A tryptophan on a helix of the target, a cupin domain-containing protein from Polyangia, was the landmark of this site. Our starting nanobody gathered several side chains around it, while its CDR3 loop reached toward a patch of acidic and hydrophobic residues. All structures and binding effects here were computed, and would need confirming by experiment.

The target was: MTTDTKHLSAFTLARTYVHLSNLGGASAVDVDEHFWETLMQRDDLLEGRLLGLFHLEQDSDHCEMHPAGDEILILLSGAIDVVFHEADGDRVAQLRDFQTCIVPQGVWHRVRVQAPSQLIFITPGKGTETRPPSEDAA

The starting binder was: QLQLVESGGGLVQAGGSMRLSCAASGSIFGYVFGWHRQAPGKQRELVAAIKRERTAYDDSVKGRFTISRDNTKNTVYLQMNSLKVEDTAVYYCARFHPRFGFASYWGQGTQVTVSS

The predicted pose of the binder on its target:
């Protein structure tokens, strides 16, 4: 069950998340077919933030909101739009290679994919909510 | 958009059986799905989860409940046997978040009431 390690050598984000604790710690967590079972038993991994690499080819199928803190999205390659749904209307951050945005705590957002993309996320997962996406006119 | 619709709930006597269904509007293959329940005044709790051939159960339902799926119908099931009054709750079907492995995509729920 326990897959946390502190690495003194390089590892790949293709199969590993990094858990960033609220006290400044960092640990690698294997992402394999059993990862969902690990998270079911490791509530501590929802505290702080998870850092990972996510491949995007299609628009997200839901909007998300993270009540536990700010999220950082870093686009390594490709093209995405991050659509923020705020009380006074939608805003869009267009991300291309190495561009980054901060999703503020509590802000509903979704991702539109303009080209196959590699995205680093740093996300406080505790309490994350989802809802169906709004109809957006492009 | 993913839609999850639970059905099969109702009234049943203690010791009885009931089968819940969760119809998904898209493919369920490769995703983690779970059945959660929430009794009045209590926190929502996961009772069973399934991914492909692997299943997991809360200790309070092991041996009595079985989660299963039918990929051709995009439906997840919860077979509940030997029901107890304490199994009374609203039962929710959920798909787990693809990045974080917790349930984030919820149906509206179906009431299960077990009478003594």
């Amino acid at each position: 069950m326990t897959t946390d390690t502190k690495h003194l050598s390089a590892f790949t984000l293709a199969r590993t998340y990094v858990h960033l604790s609220n006290l400044g710690g960092a640990s690698a967590v294997d992402v394999d077919e059993h990862f969902w079972e690990t998270l079911m038993q490791r509530d501590d991994l929802l505290e702080g933030r998870l850092l990972g690499l996510f491949h995007l080819e299609q628009d997200s199928d839901h909007c998300e909101m993270h009540p536990a803190g700010d999220e950082i999205l870093i686009l390594l390659s490709g093209a995405i739009d991050v659509v923020f749904h705020e009380a006074d209307g939608d805003r869009v951050a267009q991300l291309r290679d190495f561009q980054t945005c901060i999703v503020p705590q509590g802000v509903w957002h979704r991702v539109r994919v303009q080209a196959p993309s590699q995205l680093i996320f740093i996300t406080p997962g505790k309490g994350t909510e989802t809802r169906p996406p709004s109809e957006d006119a492009a | 958009q993913l839609q999850l619709v639970e059905s099969g709930g109702g009234l049943v006597q203690a010791g009885g059986s009931m089968r819940l269904s969760c119809a998904a509007s898209g493919s369920i293959f490769g995703y983690v799905f779970g059945w959660h329940r929430q009794a009045p005044g209590k926190q929502r709790e996961l009772v069973a989860a399934i991914k492909r051939e692997r299943t997991a159960y809360d200790d309070s339902v092991k041996g009595r409940f079985t989660i299963s799926r039918d990929n051709t119908k995009n439906t997840v099931y919860l077979q509940m046997n030997s029901l107890k009054v304490e199994d009374t709750a609203v039962y929710y079907c959920a798909r787990f978040h693809p990045r974080f492995g917790f349930a984030s995509y919820w149906g509206q729920g179906t009431q299960v009431t077990v009478s003594s």

Numbering ran sequentially along each chain, not by an antibody scheme. Each trial was built on the best design so far, which I'll call the parent sequence.

The first trial swapped His97 to Lys in the binder's CDR3, where the histidine hydrogen-bonded to target Glu64. Predicted binding deteriorated. No reliable pose emerged, but a positive charge was apparently no substitute for the ring's particular geometry.

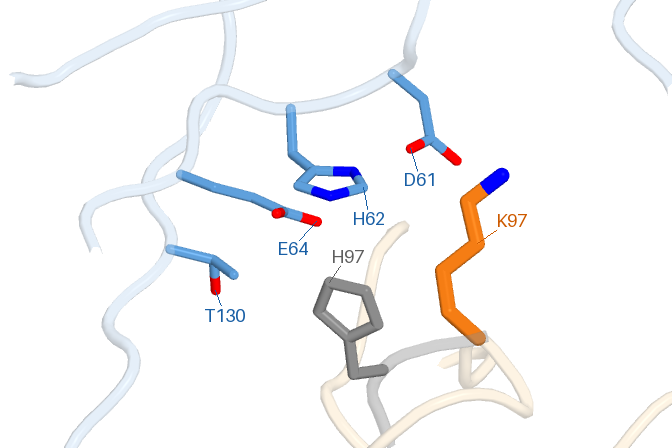
His97 to Lys, with the old side chain gray, the new one orange, and target Asp61, His62, Glu64 and Thr130 blue. These views use one predicted model apiece and draw its polar contacts as dashes; the text goes by what most predictions agree on, which may be fewer bonds.

Next came Tyr105 to Lys, at a CDR3 residue that lay against target His62 and Thr130. This swap was expected to lower affinity. The pose was uncertain, though a flexible chain may have replaced the broad aromatic face poorly.

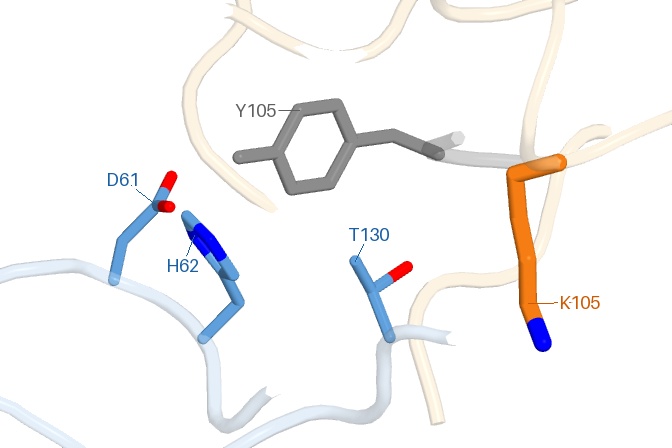
Tyr105 to Lys beside target Asp61, His62 and Thr130.

Ala49 to Ile in CDR2 was then paired with Phe100 to Asn in CDR3. The alanine touched target Trp36, our landmark, and the phenylalanine met target Leu50, Phe121 and Thr123. In the prediction, this variant seemed to bind less strongly than the parent sequence. It had no dependable pose, and either crowding or lost hydrophobic contact could have been responsible.

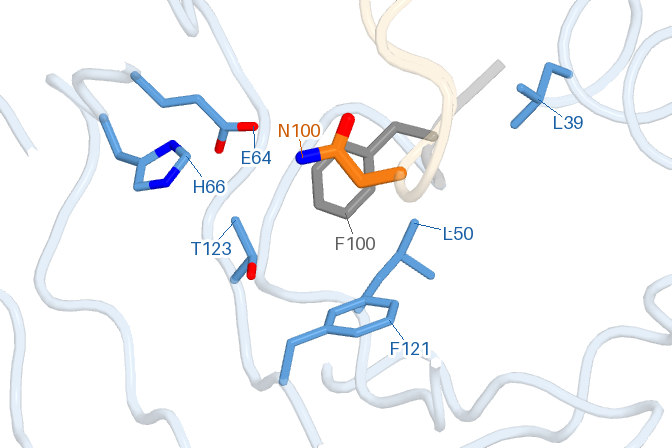
Phe100 to Asn among target residues including Leu50, Phe121 and Thr123.

Another trial combined Arg99 to Phe with Tyr105 to Gln. The tyrosine lay as before, while the CDR3 arginine formed salt bridges with target Glu64 and Glu71, touched Phe54 and Phe121, and made a backbone hydrogen bond with Tyr17. The computation suggested that these swaps probably left the binder holding less tightly. Lost charge pairing was a plausible cause, but the pose was unresolved and neither swap was isolated.

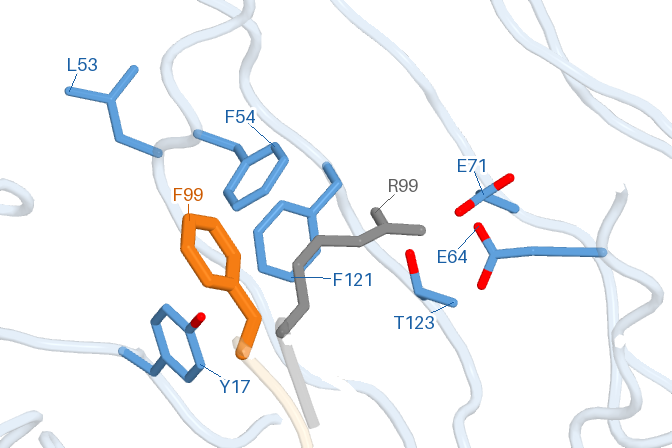
Arg99 to Phe, laid onto the earlier pose, near target Phe54, Glu64, Glu71 and Phe121.

Then came Gly30 to Gln in CDR1 with Gly101 to Met in CDR3. The first glycine had no lasting contact, and the second only grazed target Trp36 and Leu39. This variant was predicted to perform better, and it became the parent sequence. Gln30 brushed target His55 and Gln58, while Met101 settled against Val31 and Leu39. The binder also shifted: its Ala49 gained target Phe35, and its Lys51 left Trp36 to hydrogen-bond with the Val31 backbone. Added hydrophobic packing may have helped, although the credit belonged to the pair.

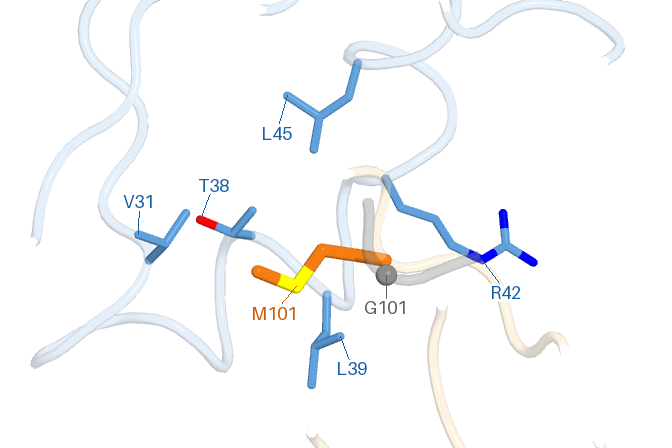
Gly101 to Met with target Val31, Thr38, Leu39, Arg42 and Leu45.

Ser27 to Gly trimmed a CDR1 residue that just reached target Gln58. So here was the deal with this variant: it was predicted to bind about the same, and the parent sequence stayed. The glycine made no steady contact, suggesting that the serine's had mattered little.

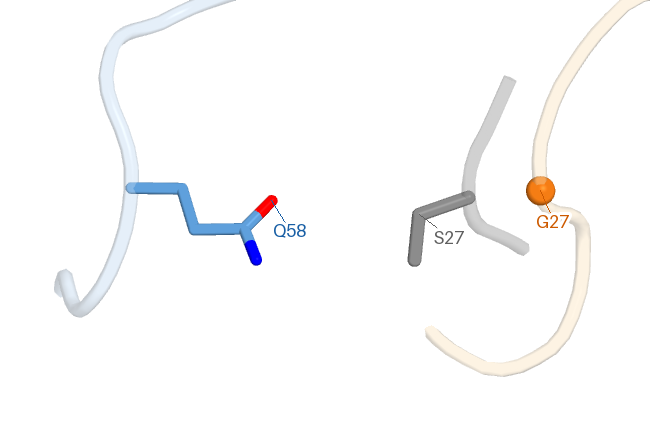
Ser27 to Gly near target Gln58.

Back in CDR3, Arg99 to Ile came with Ala103 to Asp. The arginine still bridged the two target glutamates and now hydrogen-bonded to Thr123, while the alanine had no regular partner. Computed binding deteriorated sharply, with no trustworthy pose. Removing a positive charge and adding a negative one probably suited this acidic patch badly.

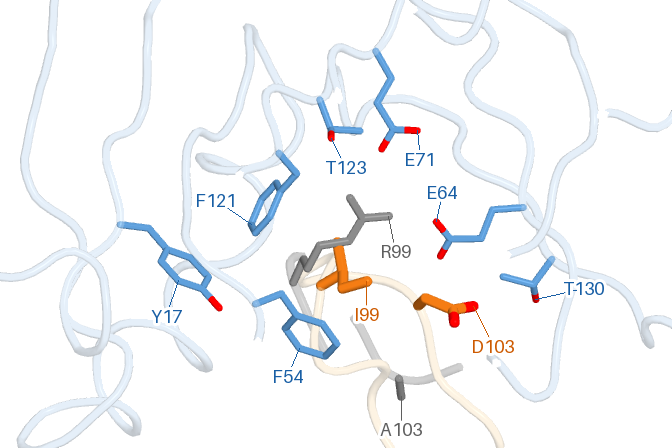
Arg99 to Ile and Ala103 to Asp, laid onto the earlier pose, near target Glu64, Glu71, Thr123 and Thr130.

Ala49 to Ser added a hydroxyl where the binder's methyl group met target Phe35 and Trp36. The swap was expected to lower affinity greatly. Serine kept Trp36 but lost Phe35, the pose moved, and binder Lys51 lost its bond to target Val31. This spot seemed to favor a small, nonpolar group.

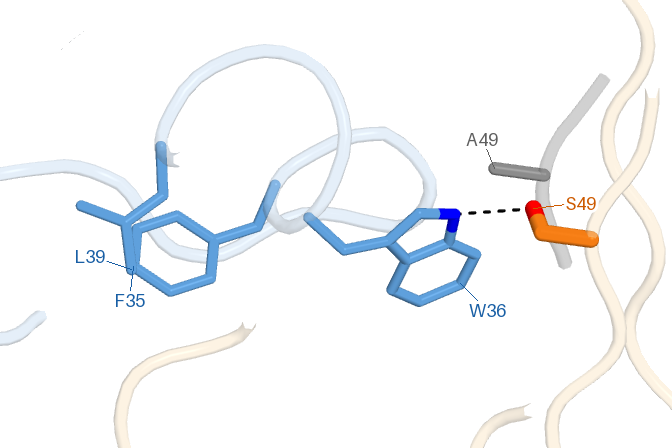
Ala49 to Ser beside target Phe35, Trp36 and Leu39.

Ser27 to Gly, near target Gln58, returned alongside Phe96 to Leu, at a CDR3 ring that rested on target Leu39. As modelled, the variant seemed to bind far less strongly than the parent sequence. Neither new residue held a contact, and the binder shifted, pulling its Ala49 off the target's aromatic pair. Since the glycine swap alone had been neutral, losing the ring was the likely cause.

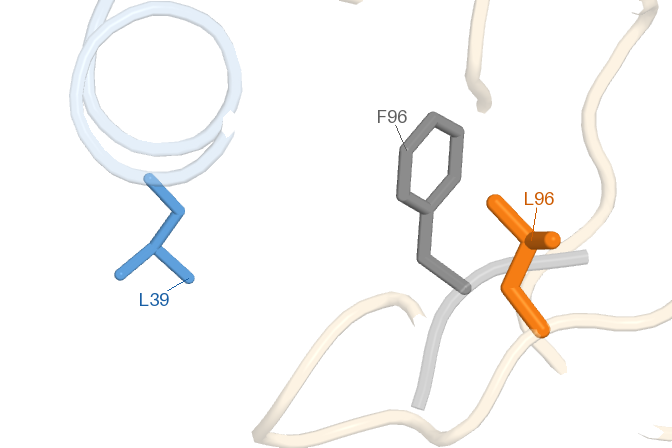
Phe96 to Leu next to target Leu39.

Ala56 to Gly removed another CDR2 methyl group that lay against target Phe35 and Trp36. By prediction, this probably left the binder holding much more tightly, and the swap joined the parent sequence. Glycine only skimmed those rings, and binder Asp58 lost its contact with Trp36. The contacts did not explain the gain; perhaps the helix needed room.

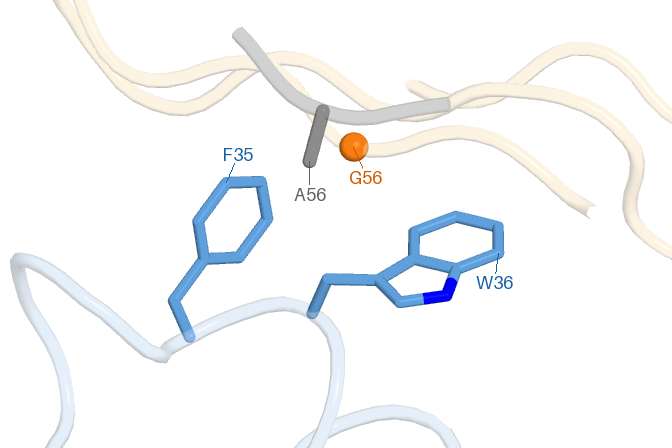
Ala56 to Gly beside target Phe35 and Trp36.

Gly56 to Ile then put a branched side chain at that lightly touching position. The variant was computed to perform far worse than the parent sequence. Isoleucine reached target Trp36, Glu37 and Met40, but the pose shifted, separating binder Ala49 from Phe35 and breaking the Lys51 hydrogen bond. Bulk here apparently displaced more useful contacts.

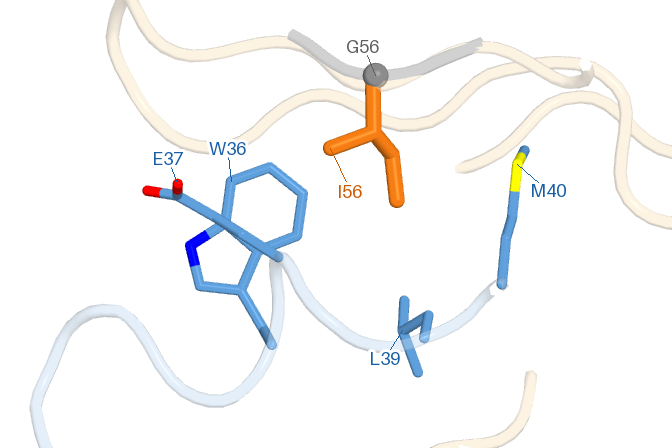
Gly56 to Ile, with the old binder laid onto the new pose, near target Trp36, Glu37, Leu39 and Met40.

Ser27 to Asn was tried with Arg54 to Gly. The serine grazed target Gln58, while the CDR2 arginine lay along Asp32, Glu33 and Phe35, forming a salt bridge with Asp32. Modelled binding deteriorated greatly. Asn27 found no steady partner, Gly54 scarcely reached Phe35, and binder Lys51 traded its backbone bond for a bridge to Asp32. I suspected the missing arginine, though it was never removed alone.

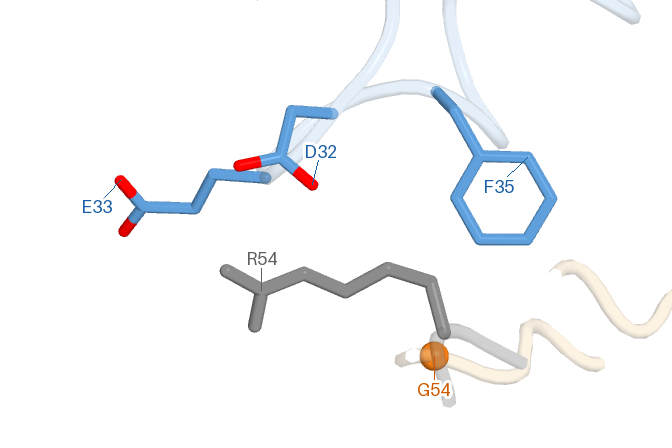
Arg54 to Gly with target Asp32, Glu33 and Phe35.

Lys51 to Gln changed the CDR2 residue that bonded to the target's Val31 backbone and leaned on Phe35. This was expected to lower affinity steeply. Glutamine kept the packing but lost the hydrogen bond. Binder Arg54 took over that backbone contact, apparently without making up for lysine's reach and charge.

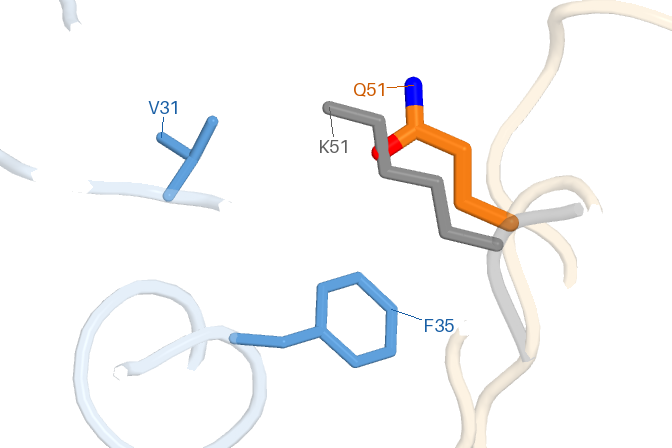
Lys51 to Gln beside target Val31 and Phe35.

Lys51 to Thr followed, together with Ile50 to Leu at a neighbor that lightly touched target Phe35. This variant seemed, computationally, to bind less strongly than the parent sequence. Leu50 remained peripheral, and Thr51 kept Phe35 without the backbone bond. New CDR1 contacts with target Leu56, Glu57 and Gln58 may have cushioned that loss.

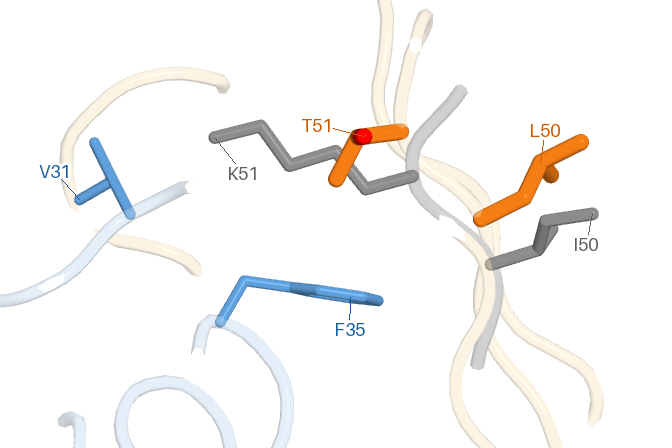
Lys51 to Thr and Ile50 to Leu near target Val31 and Phe35.

His97 to Leu and Arg99 to Lys together altered two binder partners of target Glu64. The prediction was that they probably loosened binding. Leu97 touched target His62 and Thr130 but could not hydrogen-bond to Glu64, whereas Lys99 preserved both salt bridges. That pointed tentatively to the lost histidine.

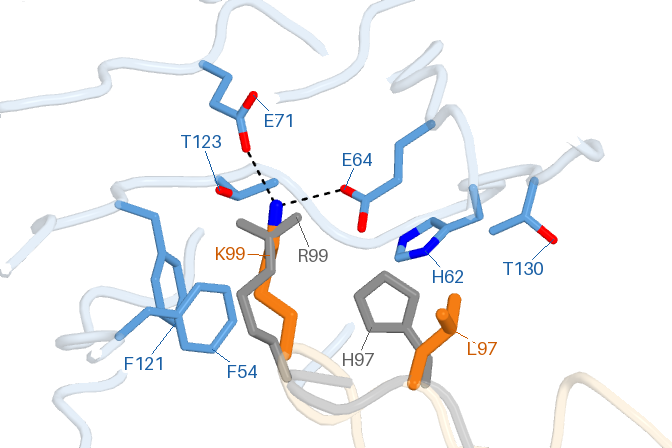
His97 to Leu and Arg99 to Lys near target His62, Glu64, Glu71 and Thr130.

Arg99 to Lys was also tried alone, where arginine engaged target Glu64, Glu71, Phe54, Phe121 and Thr123. This variant was predicted to perform better than the parent sequence, and it was carried forward. Lysine kept the salt bridges and aromatic contacts, and rested against Thr123 instead of hydrogen-bonding to it. Its smaller charged tip may have fitted more easily. The result also implicated His97 to Leu in the previous trial.

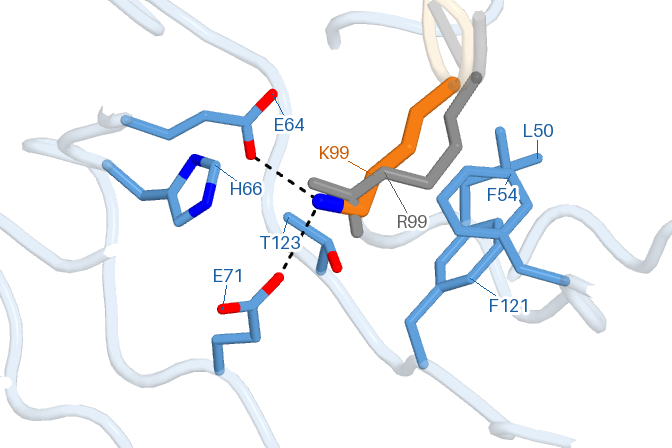
Arg99 to Lys among target Phe54, Glu64, Glu71, Phe121 and Thr123.

Arg95 to Tyr was combined with Phe100 to Gln in CDR3. The arginine paired with target Asp61, and the phenylalanine nestled among Leu45, Leu46, Leu50, Thr123 and Gly125. Here was the deal: predicted binding was far worse. In a shifted pose, Tyr95 merely brushed target Thr130, Gln100 kept only Gly125, and binder Met101 lost Leu39. The missing salt bridge and the lost hydrophobic packing could both have contributed.

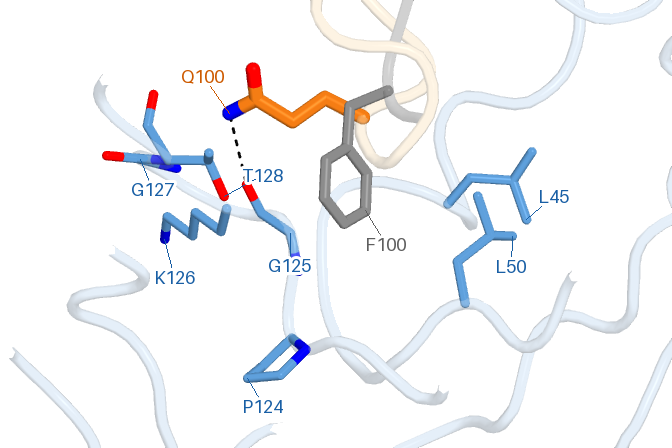
Phe100 to Gln near target Leu45, Leu50, Pro124 and Gly125.

The best design overall carried Gly30 to Gln, Ala56 to Gly, Arg99 to Lys and Gly101 to Met. It was predicted to bind far better than the start, with a confidently modelled interface.

Its sequence was: QLQLVESGGGLVQAGGSMRLSCAASGSIFQYVFGWHRQAPGKQRELVAAIKRERTGYDDSVKGRFTISRDNTKNTVYLQMNSLKVEDTAVYYCARFHPKFMFASYWGQGTQVTVSS

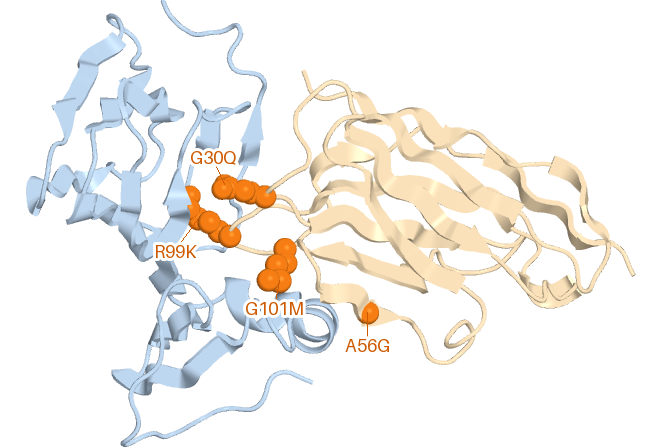
The final complex, with the target pale blue, the binder pale orange, and side chains that differ from the start as orange spheres.

So what did this target want? Around its Phe35 and Trp36, the predictions favored small binder residues: alanine at 49 and glycine at 56. Beside them, they favored Lys51 for reaching the target's Val31 backbone, and probably Arg54 for pairing with Asp32.

In CDR3, they favored a positive charge at 99, lysine over arginine, facing target Glu64 and Glu71, with histidine at 97 to bond to Glu64 and an aromatic ring at 96 against Leu39. Binder Arg95 opposite target Asp61, and hydrophobic Phe100 and Met101 among the target's leucines, completed the interface, although their support came only from paired swaps.

The changes to avoid, by these predictions, were bulk at binder position 56, a hydroxyl at 49, shorter neutral side chains at 51, lysine at 97 or 105, and probably any loss of charge at 99.